Minibinder substitutions against a lipocalin-family target

The target is a lipocalin/cytosolic fatty-acid binding domain-containing protein.

Target sequence: MTCTSYGRHQASDVRVVPYVNLNKYAGTWYEIARYPNHFQKGCVASTALYTLRDDGKIDVLNQCRKNTLEGELLSAKGTAKNVDKKTNAKLKVTFFWPFSGHYWIIDLGERYEYSVVGHPERKYLWILSRTPEMDDDLYNQILVRIKQQGYDVTKLMKTLQAEP

Starting binder: QEEDEDEIIELDEEDLDVYEIAAGFFLDYMDRLKRKQGKPLSDEEIRAMKKAFRDFMLAYLASKR

Here is the predicted structure of the unmutated complex.
Amino acid sequence: MTCTSYGRHQASDVRVVPYVNLNKYAGTWYEIARYPNHFQKGCVASTALYTLRDDGKIDVLNQCRKNTLEGELLSAKGTAKNVDKKTNAKLKVTFFWPFSGHYWIIDLGERYEYSVVGHPERKYLWILSRTPEMDDDLYNQILVRIKQQGYDVTKLMKTLQAEP
Amino acid sequence: QEEDEDEIIELDEEDLDVYEIAAGFFLDYMDRLKRKQGKPLSDEEIRAMKKAFRDFMLAYLASKR
Repeated sequence: MTCTSYGRHQASDVRVVPYVNLNKYAGTWYEIARYPNHFQKGCVASTALYTLRDDGKIDVLNQCRKNTLEGELLSAKGTAKNVDKKTNAKLKVTFFWPFSGHYWIIDLGERYEYSVVGHPERKYLWILSRTPEMDDDLYNQILVRIKQQGYDVTKLMKTLQAEP
Repeated sequence: QEEDEDEIIELDEEDLDVYEIAAGFFLDYMDRLKRKQGKPLSDEEIRAMKKAFRDFMLAYLASKR
């Protein structure tokens, strides 16, 4: 048996949260940890700003500092579309039209104080917070849930953030 | 052309690997041009680079068939 069966199981089992109020989800998010990816190579102090538009789409502004907290400010603008109106937890994000990527909200605090963003094939993972720091106990609880969803938590890299 | 559903291309995992590497190349190239000219790229320069990246990806996707 090849690794194909194992990989397909991982992709098909990702679940999203049952409901997201996108008005409450909007605003600024600080990245606490991420899977490595080429888009964020050298990024520290990464943040995302989501603005809900009147047409229901979401304006996305991702920012980071290059290599150090004092580094050049890098920005990427995109647009997200809600593609699962039952949950509002599955978005498709486009930074370079016409190509989109999946943005799946797989865990979300009751007060929208943290968010975990994954992918149906587990290619990407972000742990986001309304503040640049996250309580260690909460972080560890999130890791347990992420691992239960089949994500490899050892791939997560903590993101350097400026102190509040 | 903007975010029309009929024109959006969803990438599978293999295509996402190529997309990620290619986007990185174009972003690095744009950064190098910005530093060489000593000022931000113009809107026209940015659009040209985005078009080049888009054309590369479309050609790549077409070649897989």

All structures and binding outcomes here are computed predictions, not measurements.

Round 1 takes the starting binder as the reference and changes Ile9 to Asn and Leu16 to Ile. Loop residue Ile9 lies against target Pro98 and Phe99, while Leu16, in helix 1, touches target Lys123. Computed binding goes down. No reliable pose emerges, possibly because polar Asn suits the nonpolar Pro98 and Phe99 poorly.

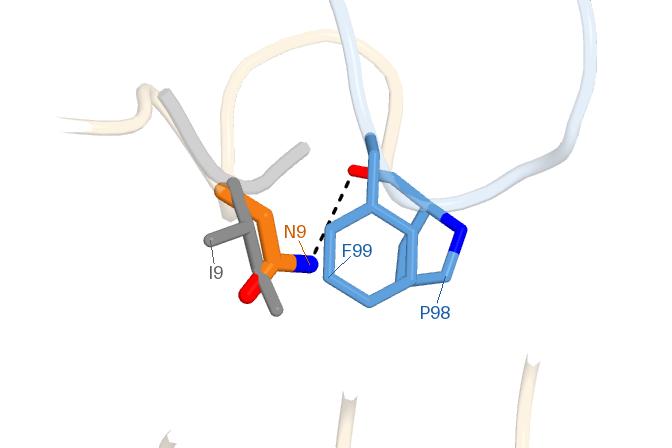
Ile9 to Asn beside target Pro98 and Phe99, with the old side chain gray, the new one orange and target residues blue. Dashes in these pictures mark polar contacts in a single prediction; the text goes by what most predictions agree on, which may be fewer bonds.

Round 2 changes Glu7 to Asp, Glu10 to Gln and Leu61 to Asn. In the binder's loop, Glu7 touches target Trp97 and Glu10 pairs with target Lys92 and His102. Leu61, in helix 2, grazes target Phe99. Computed binding falls, and the placement becomes uncertain. Removing Glu10's charge may contribute.

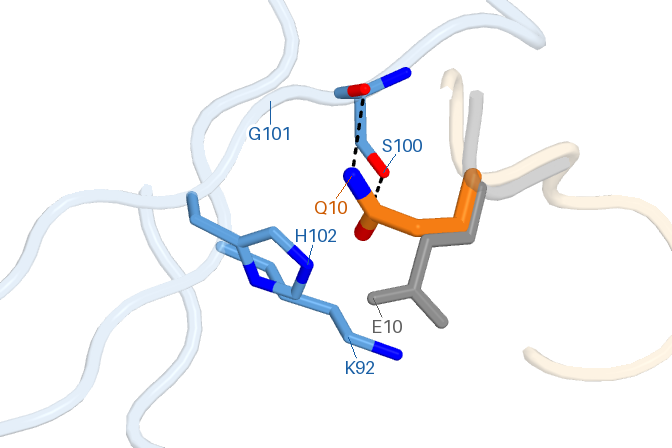
Glu10 to Gln near target Lys92 and His102.

Round 3 changes Leu16 to Glu and Ala23 to Val in helix 1, where they touch target Lys123 and Phe39 respectively. Computed binding goes up sharply, and this becomes the reference. Glu16 adds a hydrogen bond to target His119, and Val23 reaches target Phe96 as well as Phe39. Either the polar pairing or the extra nonpolar bulk could explain the gain.

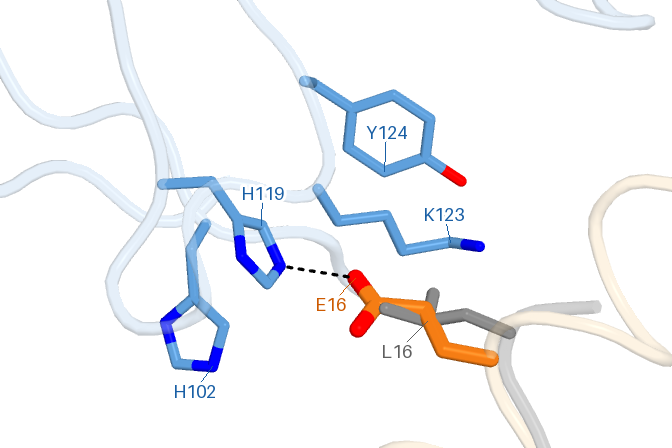
Leu16 to Glu among target His102, His119, Lys123 and Tyr124.

Round 4 changes Asp17 to Leu and Leu61 to Asn. Asp17, in helix 1, forms a salt bridge with target Lys123, and Leu61 skims target Phe99. Computed binding drops steeply, with no dependable pose. Losing the salt bridge is a plausible cause, though Asn61 also features in round 2's decline.

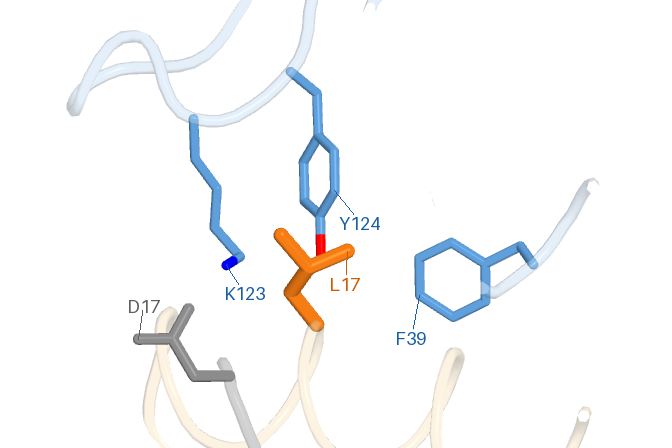
Asp17 to Leu, overlaid on the reference pose near target Phe39, Lys123 and Tyr124.

Round 5 changes Glu16 to Phe and Leu58 to Phe. Glu16 contacts target His119 and Lys123, and Leu58, in helix 2, rests on target Phe99. Computed binding holds about level, so the reference stays. Phe16 meets target Phe39, Gly101 and Tyr124, and Phe58 adds target Pro98. New packing may offset the lost hydrogen bond.

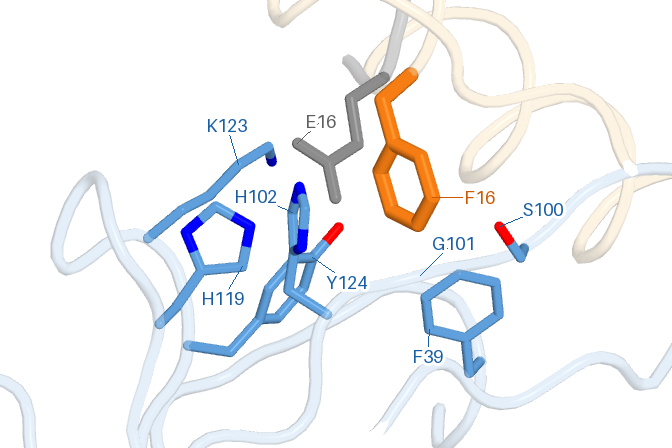
Glu16 to Phe among target Phe39, Gly101, His119 and Tyr124.

Round 6 changes Tyr19 to Val and Met57 to Leu, one in each helix. Both touch target Phe99, and Tyr19 also reaches target Phe39 and Phe96. Computed binding goes far down. The binder shifts, and both new residues touch only Phe99. Valine is probably too small to span this aromatic cluster, although its effect is not isolated.

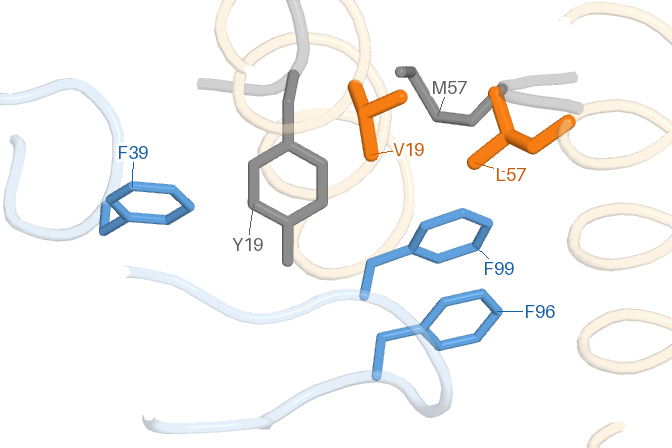
Tyr19 to Val and Met57 to Leu beside target Phe39, Phe96 and Phe99.

Round 7 changes Glu13 to Ser and Glu20 to Leu in helix 1. Glu13 sits against the like charge of target Glu121, while Glu20 has polar bonds to target His38, Lys123 and Tyr124. Computed binding goes up, and both substitutions enter the reference. Ser13 hydrogen bonds to target Glu121 and Lys123, Leu20 leans on Tyr124, and binder Glu16 gains bonds to target His102. Relief of charge repulsion may outweigh the bonds given up.

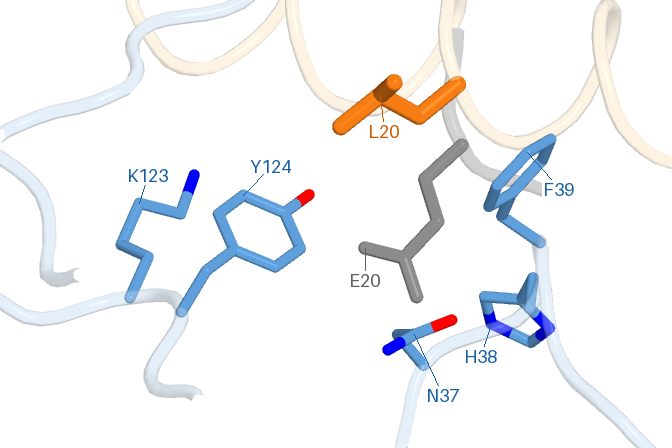
Glu20 to Leu near target His38, Phe39, Lys123 and Tyr124.

Round 8 changes Glu3 to Thr, Asp4 to Phe and Glu5 to Trp in the N-terminal loop. The first two contact target Trp97, and Glu5 forms salt bridges with target Arg53 and Lys57. A large fall in computed binding follows. None of the replacements holds a steady contact, suggesting that bulky rings cannot stand in for acids near this basic surface.

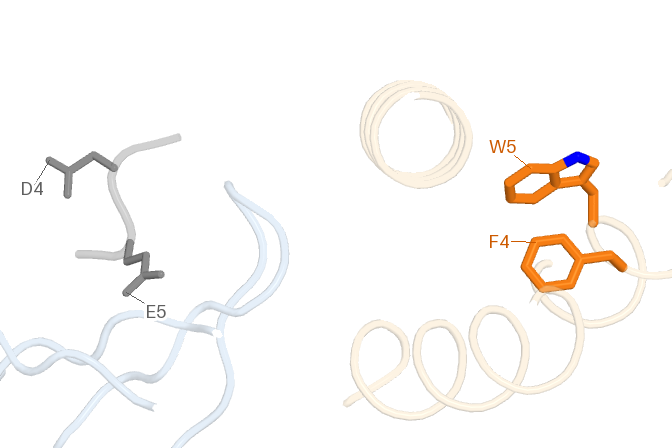
Glu5 to Trp and Asp4 to Phe, with the reference binder overlaid on the variant's pose.

Round 9 changes Phe26 to Tyr in helix 1 and Leu58 to Thr in helix 2. The old residues touch target Phe96 and Phe99 respectively. Computed binding goes down. Tyr26 keeps its contact, but Thr58 has no steady partner and binder Ile8 leaves target Pro98. The contacts do not settle which substitution is responsible.

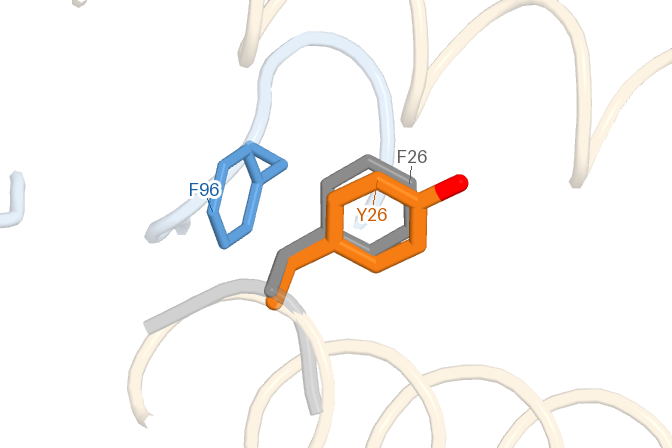
Phe26 to Tyr beside target Phe96.

Round 10 changes Glu7 to Leu and Phe53 to Tyr. Glu7 has a backbone hydrogen bond to target Trp97, and Phe53, in helix 2, sits against target Phe96 and Phe99. Computed binding falls a long way, and the binder cannot be placed reliably. Burying a hydroxyl among those rings may be costly, as may losing a loop acid.

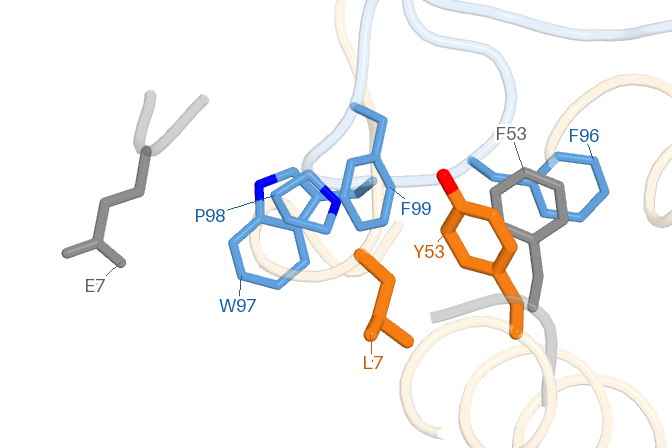
Phe53 to Tyr and Glu7 to Leu, overlaid on the reference pose beside target Phe96 through Phe99.

Round 11 changes Glu16 to Asn and Asp17 to Ile. Glu16 bonds to target His102 and His119, and Asp17 to target Lys123 and Tyr124. Computed binding goes down sharply. The pose is too uncertain to read, but removing both acids probably dismantles this polar network.

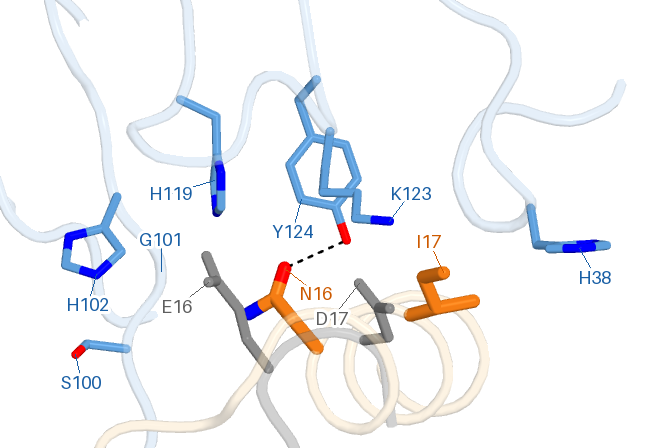
Glu16 to Asn and Asp17 to Ile near target His102, His119, Lys123 and Tyr124.

Round 12 changes Glu16 to Asp, Asp31 to His and Arg54 to Ile. Glu16 links target His102 and His119, Asp31 in helix 1 lies by target Glu72 and Leu74, and Arg54 in helix 2 covers target Trp97 and Pro98. Computed binding drops heavily, leaving no trustworthy pose. Asp16 may be too short to reach the histidines, but the other substitutions could matter as much.

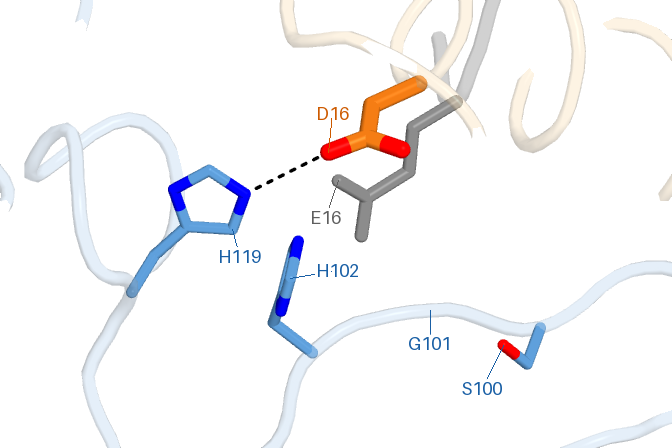
Glu16 to Asp near target Gly101, His102 and His119.

Round 13 changes Asp4 to Asn and Leu27 to Met. Asp4 bonds through its backbone to target Trp97, and Leu27, in helix 1, touches target Ala76 and Phe96. Computed binding is essentially unchanged, and the reference stands. Both replacements keep those contacts, likely because a backbone bond tolerates a similar side chain and Met is also nonpolar.

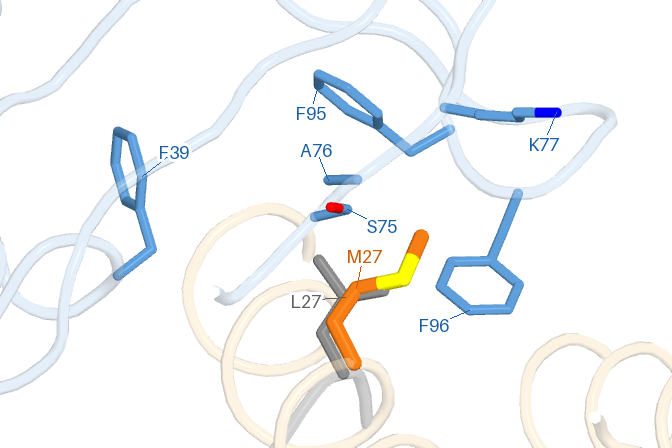
Leu27 to Met near target Ala76, Phe95 and Phe96.

Round 14 changes Val23 to Tyr, Phe53 to Ile and Arg54 to Leu, three residues that together cover target Phe95 through Phe99. The result is much lower computed binding. Tyr23 meets target Phe39 in place of Phe95 and Phe96, Ile53 loses target Phe99, and Leu54 trades target Trp97 for Phe99. The new shapes probably fit this target loop less closely.

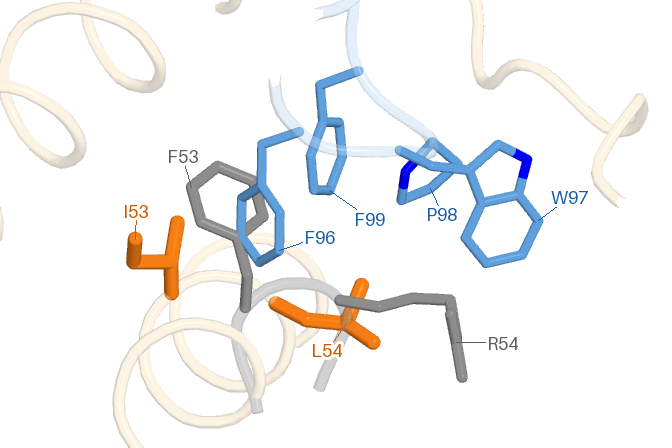
Arg54 to Leu and Phe53 to Ile beside target Phe96 through Phe99.

Round 15 changes Glu14 to Asp and Arg54 to Gly. Glu14, in helix 1, only brushes target Lys123, while Arg54 lies on target Trp97 and Pro98. Computed binding goes down. Asp14 gains a salt bridge with Lys123, but Gly54 scarcely reaches target Phe99. Lost packing and glycine's tendency to loosen helices may outweigh the new bridge.

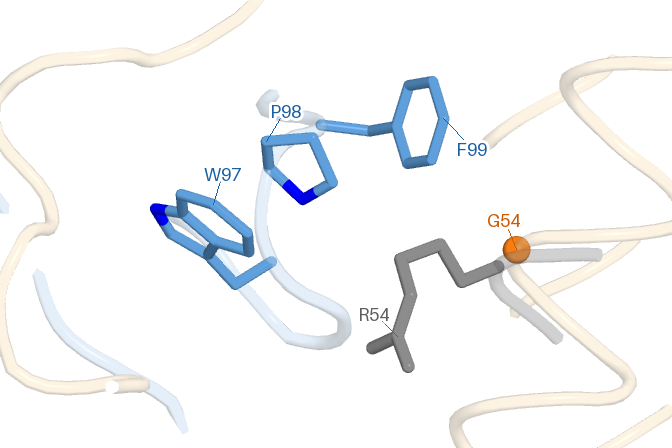
Arg54 to Gly beside target Trp97, Pro98 and Phe99.

Round 16 changes Met30 to Arg, Arg35 to Lys and Leu58 to Thr. In helix 1, Met30 touches target Phe96, and Arg35 bonds to target Glu72 and Leu73. Leu58 rests on target Phe99. Computed binding goes up, making this the reference. Arg30 hydrogen bonds to the backbone of target Ser75, Lys35 keeps the salt bridge with Glu72, and Thr58 just grazes Phe99. The new hydrogen bond may help, though no substitution is tested alone.

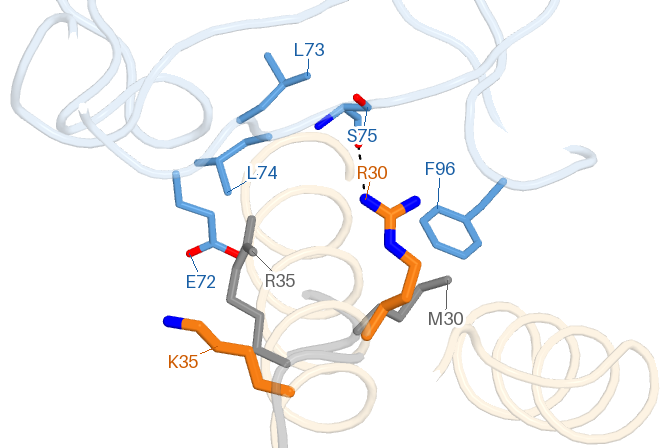
Arg35 to Lys and Met30 to Arg near target Glu72, Leu73, Ser75 and Phe96.

The best design carries the substitutions from rounds 3, 7 and 16, and its computed binding is far above that of the start.

Final binder: QEEDEDEIIELDSEDEDVYLIAVGFFLDYRDRLKKKQGKPLSDEEIRAMKKAFRDFMTAYLASKR

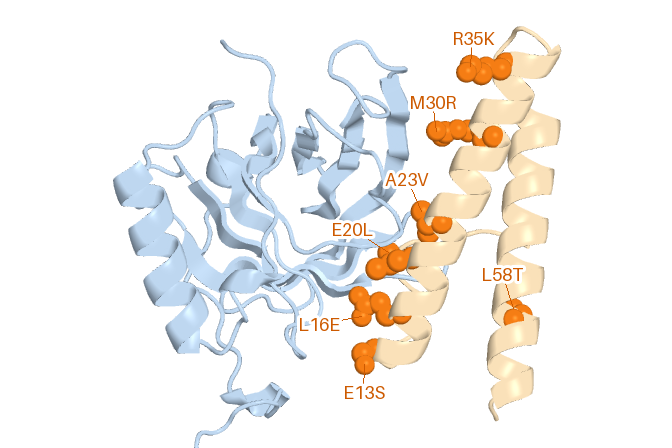
The final complex, with the target pale blue, the binder pale orange and side chains that differ from the start as orange spheres.

The predictions favor a binder that encloses the target loop from Phe95 to Phe99 with well-fitted side chains: aromatics at binder positions 19 and 53, a small nonpolar residue at 23, and support from Ile9, Phe26, Met57 and the long chain of Arg54. Position 27 accepts Leu or Met, and position 58 appears not to need a large hydrophobic residue.

Around that core, they favor polar complementarity. Binder Glu16 serves target His102 and His119, although Phe appears tolerated there, and Asp17 serves target Lys123. Neutral Ser13 suits target Glu121, with Leu20 against target Tyr124. An acidic N-terminal loop matches target Arg53, Lys57 and Lys92, while Arg30 and Lys35 reach target Ser75 and Glu72.

Because every round combines substitutions, these preferences remain inferences. The predictions argue against stripping acids that face the target's basic residues, shrinking binder Tyr19 or Arg54, replacing Phe53, or putting a bulky ring at position 23.